# Nanobody variants against a PFL_4669 family protein

The starting design was a 122-residue nanobody (VHH), seated across a loop and the neighboring helices of its target, an integrating conjugative element protein of the PFL_4669 family.

Target sequence: MADSEEKRTGSLHSELKIELHSHYAIGLWQGRRVEKDEDGTVVKSAIIGMPHFLNKASLINQDSLKDNPIADAAMLGMEDKLTAANSNMQALIESIGKNMQWLPKGATLSEATVSEPLDIRVYSNTPLGYRCVFLLLGFDQFARLVLQAAHYGLISRQQRYDKLSDGSRLVREIYGCAMRYRSVAVSRLDAIENNSVWQQAISEFGEPDTAVLLGTRRSIFSPPIDESSTSFLRMRDISSSLPEILTSPSSD

Starting nanobody: QVQLQESGGGLVQPGGSLRLSCAASGYPIGDSVMNWVRQAPGEGREWVSGIAEDTDPTYYADSVKGRFTIARDNVKNTLYLLMDSLKSDDTAVYYCARVRHDLVSKSTKTYWGQGTQVTVSS

All structures and binding effects here were computed, so experiments could show something different. Numbering is sequential along each chain rather than by an antibody scheme, and residues belong to the nanobody unless assigned to the target.

Val33, Asn35, Trp47, Tyr59 and Val99 gathered around the target loop containing Val42 and Val43. In CDR2, Glu53 formed a salt bridge with target Arg172, while CDR3 reached target Tyr24 and Tyr161. Each step was compared with the working design, the best variant up to that point.

## Step 1: D31F + E53Q + R100I

With D31F + E53Q + R100I, the nanobody was predicted to bind more weakly. The mutations removed the charge that paired Glu53 with target Arg172 and the Arg100 side chain that hydrogen-bonded to target Gln158. These losses may have mattered, but no reliable pose emerged to show the new contacts.

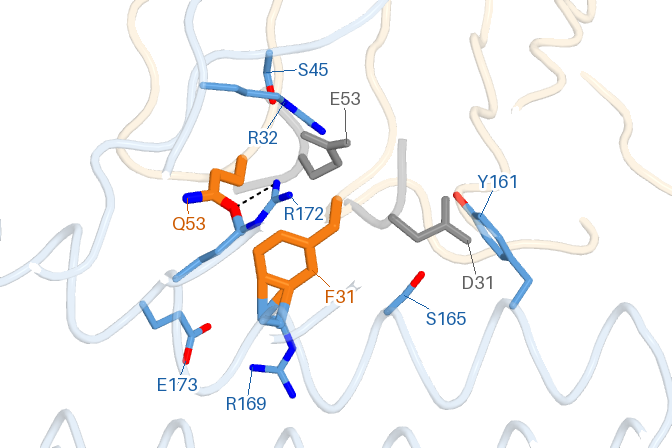
D31F and E53Q near target Tyr161 and Arg172, with old side chains in gray, new ones in orange and target residues in blue. The close-ups each come from a single predicted structure, whose polar contacts are dashed; the text goes by what most predictions agree on, which may be fewer bonds.

## Step 2: G30Y + D56E + Y59F

The modelled interface deteriorated sharply under G30Y + D56E + Y59F. Asp56 had paired with target Arg180, and Tyr59 had hydrogen-bonded to the backbone of target Ala46. Phenylalanine lacks the hydroxyl for that bond, a possible cost, although the variant could not be placed with confidence.

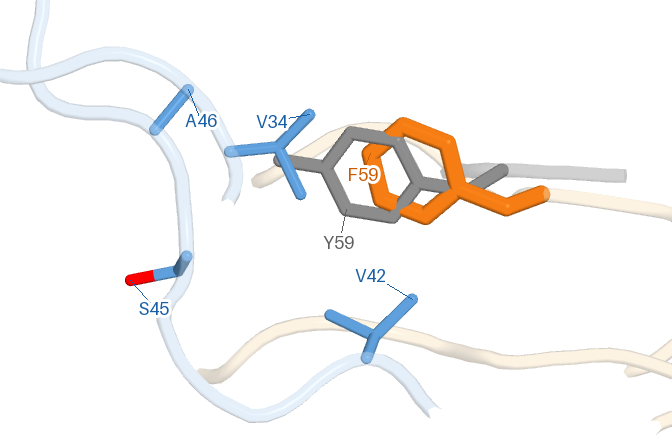
Y59F beside target Val34, Val42, Ser45 and Ala46.

## Step 3: G30N + R100K + D102F

G30N + R100K + D102F weakened predicted binding. Phenylalanine could not reproduce the salt bridge from Asp102 to target Arg160, and lysine lacks the flat guanidinium group of Arg100, which had lain against target Tyr161. The new pose was too uncertain to test either explanation.

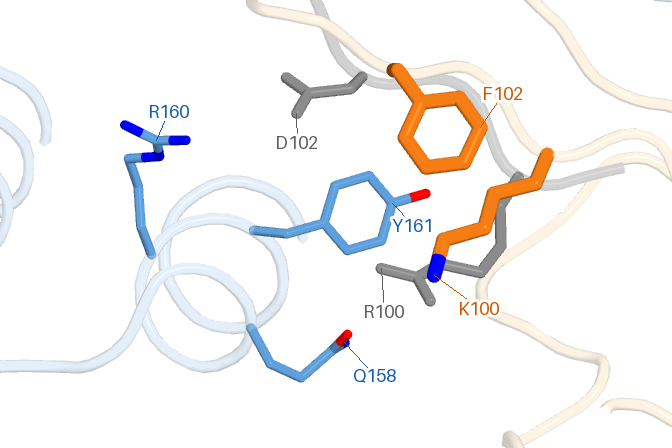
R100K and D102F with target Gln158, Arg160 and Tyr161.

## Step 4: S32A + N35Q + D54N

The S32A + N35Q + D54N variant was predicted to bind much more weakly, and its position was unresolved. Ser32 and Asp54 had only grazed the target, whereas Asn35 had hydrogen-bonded to the backbone of target Val42. Glutamine's extra methylene may have pushed the amide out of register.

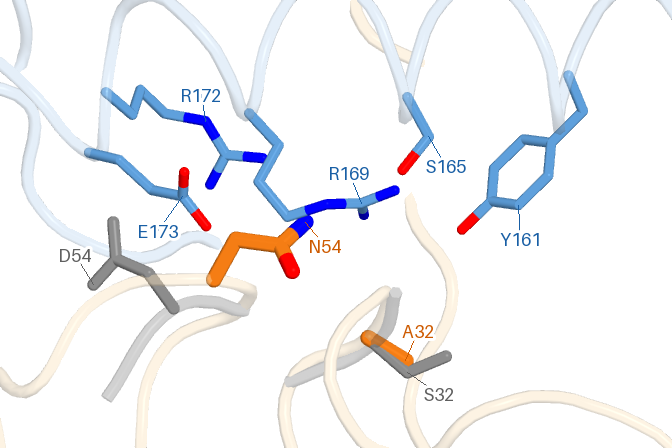
D54N and S32A, overlaid on the earlier pose, near target Tyr161, Arg172 and Glu173.

## Step 5: E53N + V99S

E53N + V99S made the modelled interface far worse, leaving no dependable pose. Glu53 had engaged target Ser45 and Arg172, and Val99 had rested on target Val43. A shorter, neutral asparagine cannot form a salt bridge, and serine offers little nonpolar surface, so either mutation could have contributed.

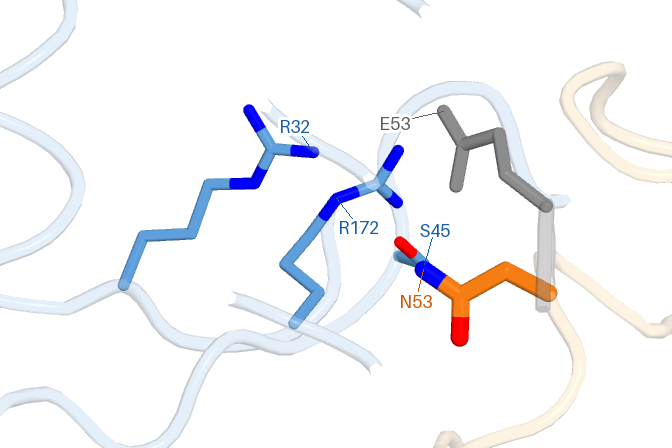
E53N, superimposed on the earlier pose, with target Arg32, Ser45 and Arg172.

## Step 6: Y27N + N35H

Predicted binding fell steeply with Y27N + N35H, so the start remained the working design. Tyr27 had only brushed target Gln158, but Asn35 had fitted against target Thr41 and Val42. A histidine ring may have suited that spot poorly, though no trustworthy structure confirmed this.

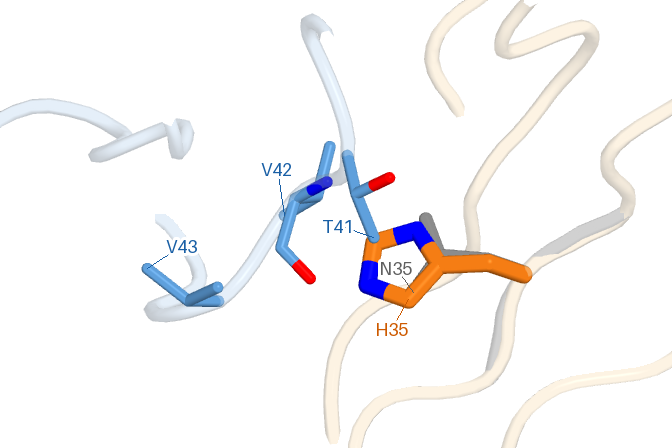
N35H, placed on the earlier pose, beside target Thr41, Val42 and Val43.

## Step 7: G30R + D54F + P57D

G30R + D54F + P57D greatly improved the modelled interface, and all three mutations entered the working design. Asp54 had scarcely reached the target, whereas Phe54 lay across target Ser165, Arg169 and Arg172. Arginines offer long aliphatic stems and flat charged ends, both good partners for an aromatic ring.

Arg30 gained a salt bridge with target Asp166, despite sitting near the like-charged target Arg169. Asp57 made no lasting contact, and Asp56 lost its bridge to target Arg180. The new packing plausibly helped, but no mutation was tested alone.

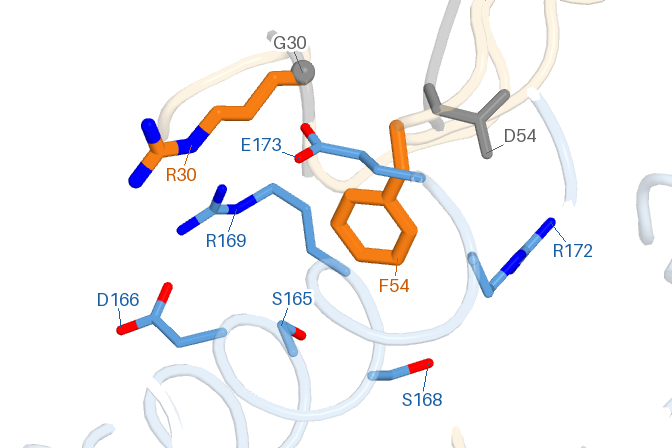
D54F and G30R with target Ser165, Asp166, Arg169 and Arg172.

## Step 8: Y27K + A52F + F54W

After Y27K + A52F + F54W, predicted binding was much weaker. Tyr27 had contacted target Gln158, Ala52 had sat just within reach of target Ser45, and Phe54 had covered the target arginines. Enlarging both CDR2 residues may have crowded the site, but the pose was unreliable.

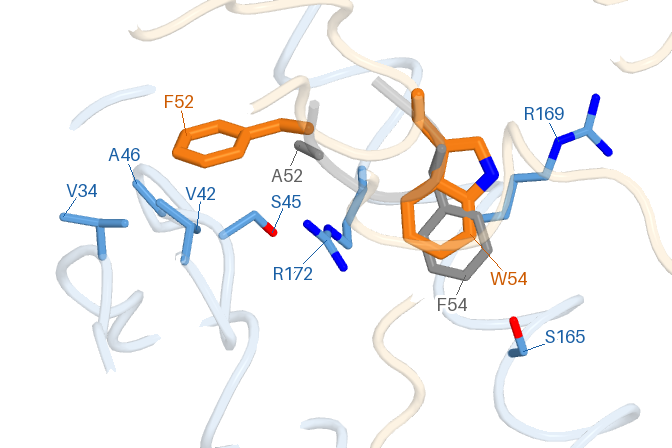
F54W and A52F near target Val42, Ser45, Arg169 and Arg172.

## Step 9: D31W + F54L + V99L

The modelled interface deteriorated badly with D31W + F54L + V99L. Leucine replaced the ring against target Arg169 and Arg172, while larger side chains arrived at position 31, by target Tyr161, and position 99, by target Val43. Without a credible pose, lost packing could not be distinguished from crowding.

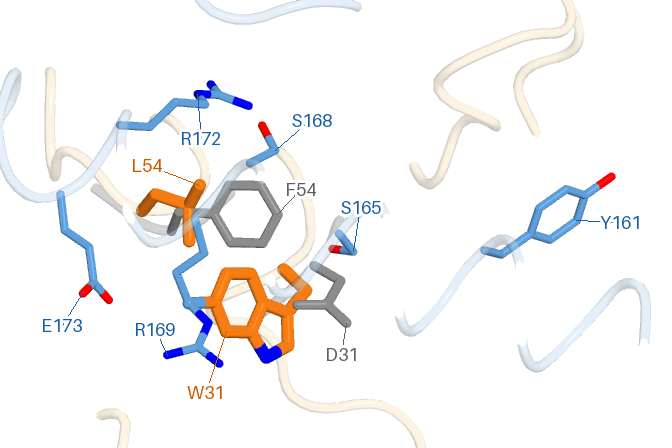
F54L and D31W with target Tyr161, Ser165, Arg169 and Arg172.

## Step 10: Y27F + A52Y + F54Y

Y27F + A52Y + F54Y caused a large drop in predicted binding. Tyr52 pressed against target Val34, Val42, Ser45 and Ala46, and Tyr54 stayed on the target arginines. However, the nanobody shifted: Asn35 lost its packing with target Val42, Arg45 its bridge to target Asp39, and position 27 its contact with target Gln158. Bulk at position 52 may have levered the nanobody out of place.

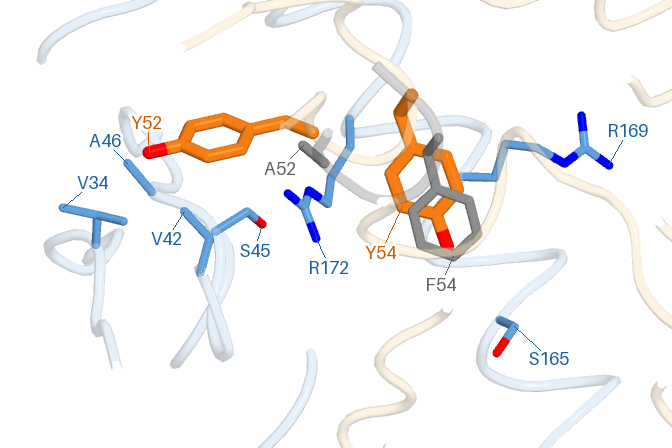
F54Y and A52Y among target Val34, Val42, Arg169 and Arg172.

## Step 11: D31F + R100G + L103W

The nanobody carrying D31F + R100G + L103W was predicted to bind far more weakly. Phe31 reached target Arg169, and Trp103 spread over target Tyr24, Tyr161 and Leu164. Yet the hydrogen bonds from positions 31 and 100 to target Tyr161 vanished, as did His101's packing with target Lys44. The added aromatic surface apparently did not compensate, and glycine may also have loosened CDR3.

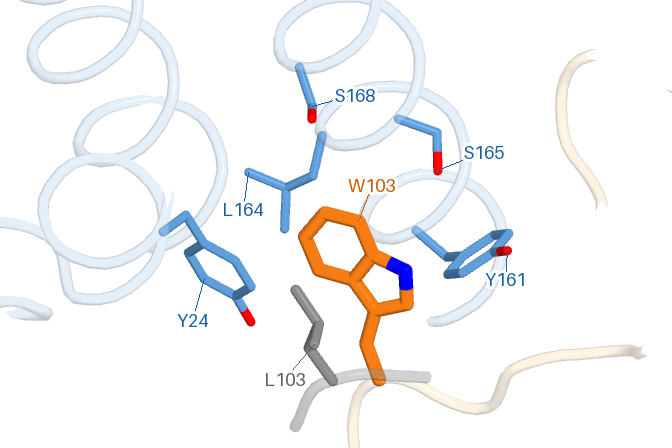
L103W by target Tyr24, Tyr161 and Leu164, with the old nanobody overlaid on the new pose.

## Step 12: Y27R + N35D + L103I

Y27R + N35D + L103I severely degraded the modelled interface and left the pose uncertain. Tyr27 had touched target Gln158, and Leu103 target Tyr24. One suspect was the loss of Asn35's bond to the target Val42 backbone, since a charged aspartate cannot donate a hydrogen bond as an amide does.

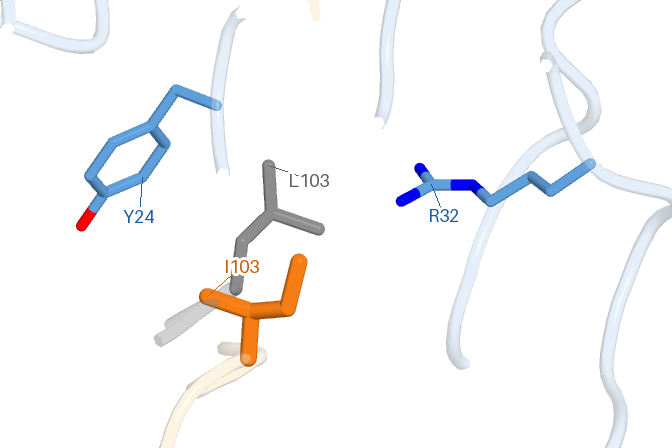
L103I, laid over the earlier pose, near target Tyr24 and Arg32.

## Step 13: E53D + V99I + L103Q

Predicted binding was essentially unchanged by E53D + V99I + L103Q, which was not carried forward. Asp53 kept the bonds to target Ser45 and Arg172, though not the bridge Glu53 had by then formed with target Arg32. Ile99 still met target Val43, and Gln103 target Tyr24. Preserving these contacts probably made the mutations tolerable.

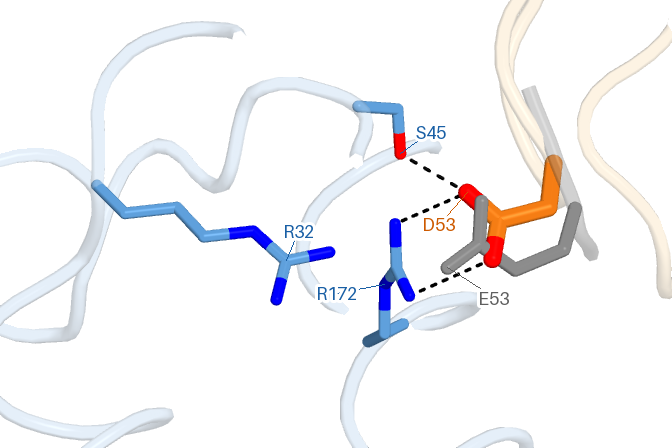
E53D with target Arg32, Ser45 and Arg172.

## Step 14: E53R + F54Y + V104G

With E53R + F54Y + V104G, the modelled interface deteriorated greatly, and no convincing pose was found. Arginine put a positive charge where Glu53 had bridged target Arg32 and Arg172, making repulsion a likely cause. Glycine also removed the Val104 side chain that had touched target Tyr24.

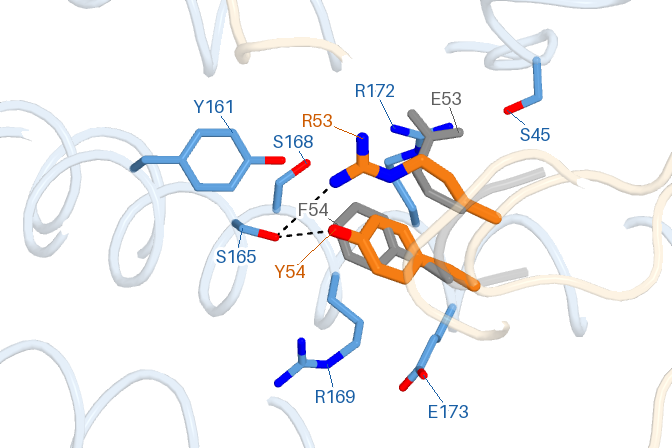
F54Y and E53R near target Ser45, Arg169 and Arg172.

## Step 15: L103I + T108Y

The L103I + T108Y variant was predicted to bind more tightly and became the working design. Ile103 kept target Tyr24 and added target Leu28, while Tyr108 reached target Val43, where threonine had made no stable contact. Elsewhere in CDR3, His101 bonded to the target Val43 backbone, Asp102 settled against target Tyr24, and Val104 met target His23. This broader fit seemingly outweighed the loss of Asp102's bridge to target Arg160.

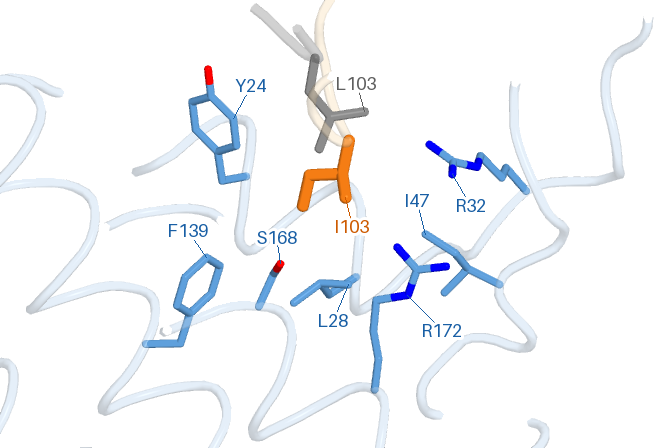
L103I with target Tyr24, Leu28 and surrounding residues.

## Step 16: T55V + R100Q + H101S

T55V + R100Q + H101S improved the modelled interface, and the working design took all three. Val55 leaned on target Arg172, which threonine had only skimmed. Gln100 stayed against target Tyr161, and Ser101 preserved histidine's contacts with target Val43, Lys44 and Tyr161. Extra nonpolar contact or less positive charge near a basic surface may have helped, but the contacts changed too little to settle the cause.

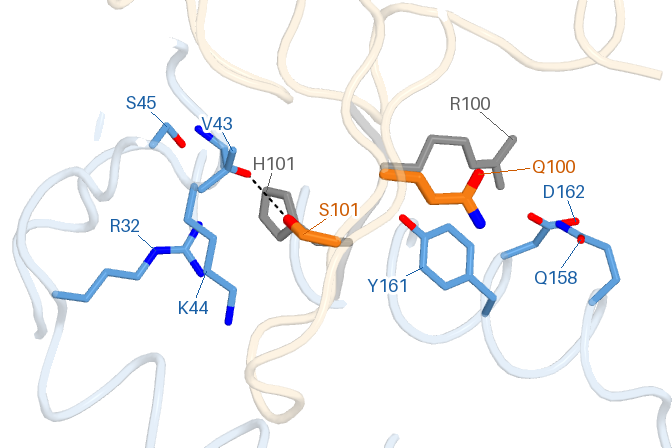
H101S and R100Q beside target Val43, Lys44 and Tyr161.

## Step 17: R30G + F54Y + I103L

R30G + F54Y + I103L left predicted binding about level, and the working design stood. Gly30 gave up contact with target Arg169, but Tyr54 still covered target Arg169 and Arg172, and Leu103 reached both target Tyr24 and Leu28. Unless opposing effects cancelled, Arg30 and Ile103 were dispensable, and F54Y was probably not the main problem in steps 10 and 14.

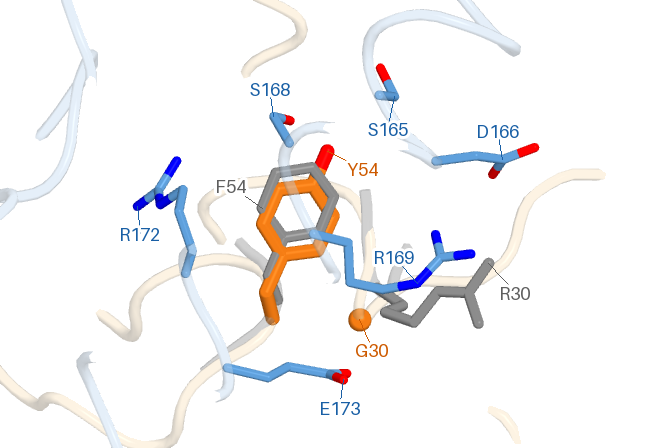
F54Y and R30G near target Asp166, Arg169 and Arg172.

## The best design

The step 16 variant was best overall and was predicted to bind far more tightly than the start, with a confidently modelled interface. It carried G30R + D54F + T55V + P57D + R100Q + H101S + L103I + T108Y.

Final nanobody: QVQLQESGGGLVQPGGSLRLSCAASGYPIRDSVMNWVRQAPGEGREWVSGIAEFVDDTYYADSVKGRFTIARDNVKNTLYLLMDSLKSDDTAVYYCARVQSDIVSKSYKTYWGQGTQVTVSS

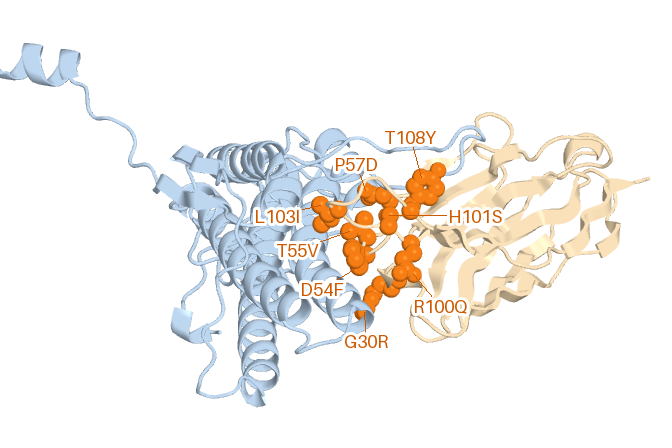
The whole final complex, with the target in pale blue, the nanobody in pale orange and side chains that differ from the start as orange spheres.

## What the target wants from a binder

Because mutations always came in groups, preferences at single positions remained inferences. Around target Val42 and Val43, the predictions favored a close nonpolar fit from Val33, Trp47, Tyr59, Tyr108 and valine or isoleucine at 99. Hydrogen bonds from Asn35, Tyr59 and serine or histidine at 101 secured the backbone of that target loop.

On the helices, they favored an acid at 53 to pair with target Arg172, with phenylalanine or tyrosine at 54 and valine at 55 lying against the same arginine. Target Tyr161 suited a long polar side chain at 100, such as glutamine. Target Tyr24 and Leu28 suited leucine or isoleucine at 103, although glutamine was tolerated there.

The predictions disfavored every combination that replaced Asn35, neutralized or reversed the charge at 53, or put a large ring at 31 or 52. Added bulk fared best where it extended the interface, as at 54 and 108, and was best avoided where it disturbed the hold on the target loop.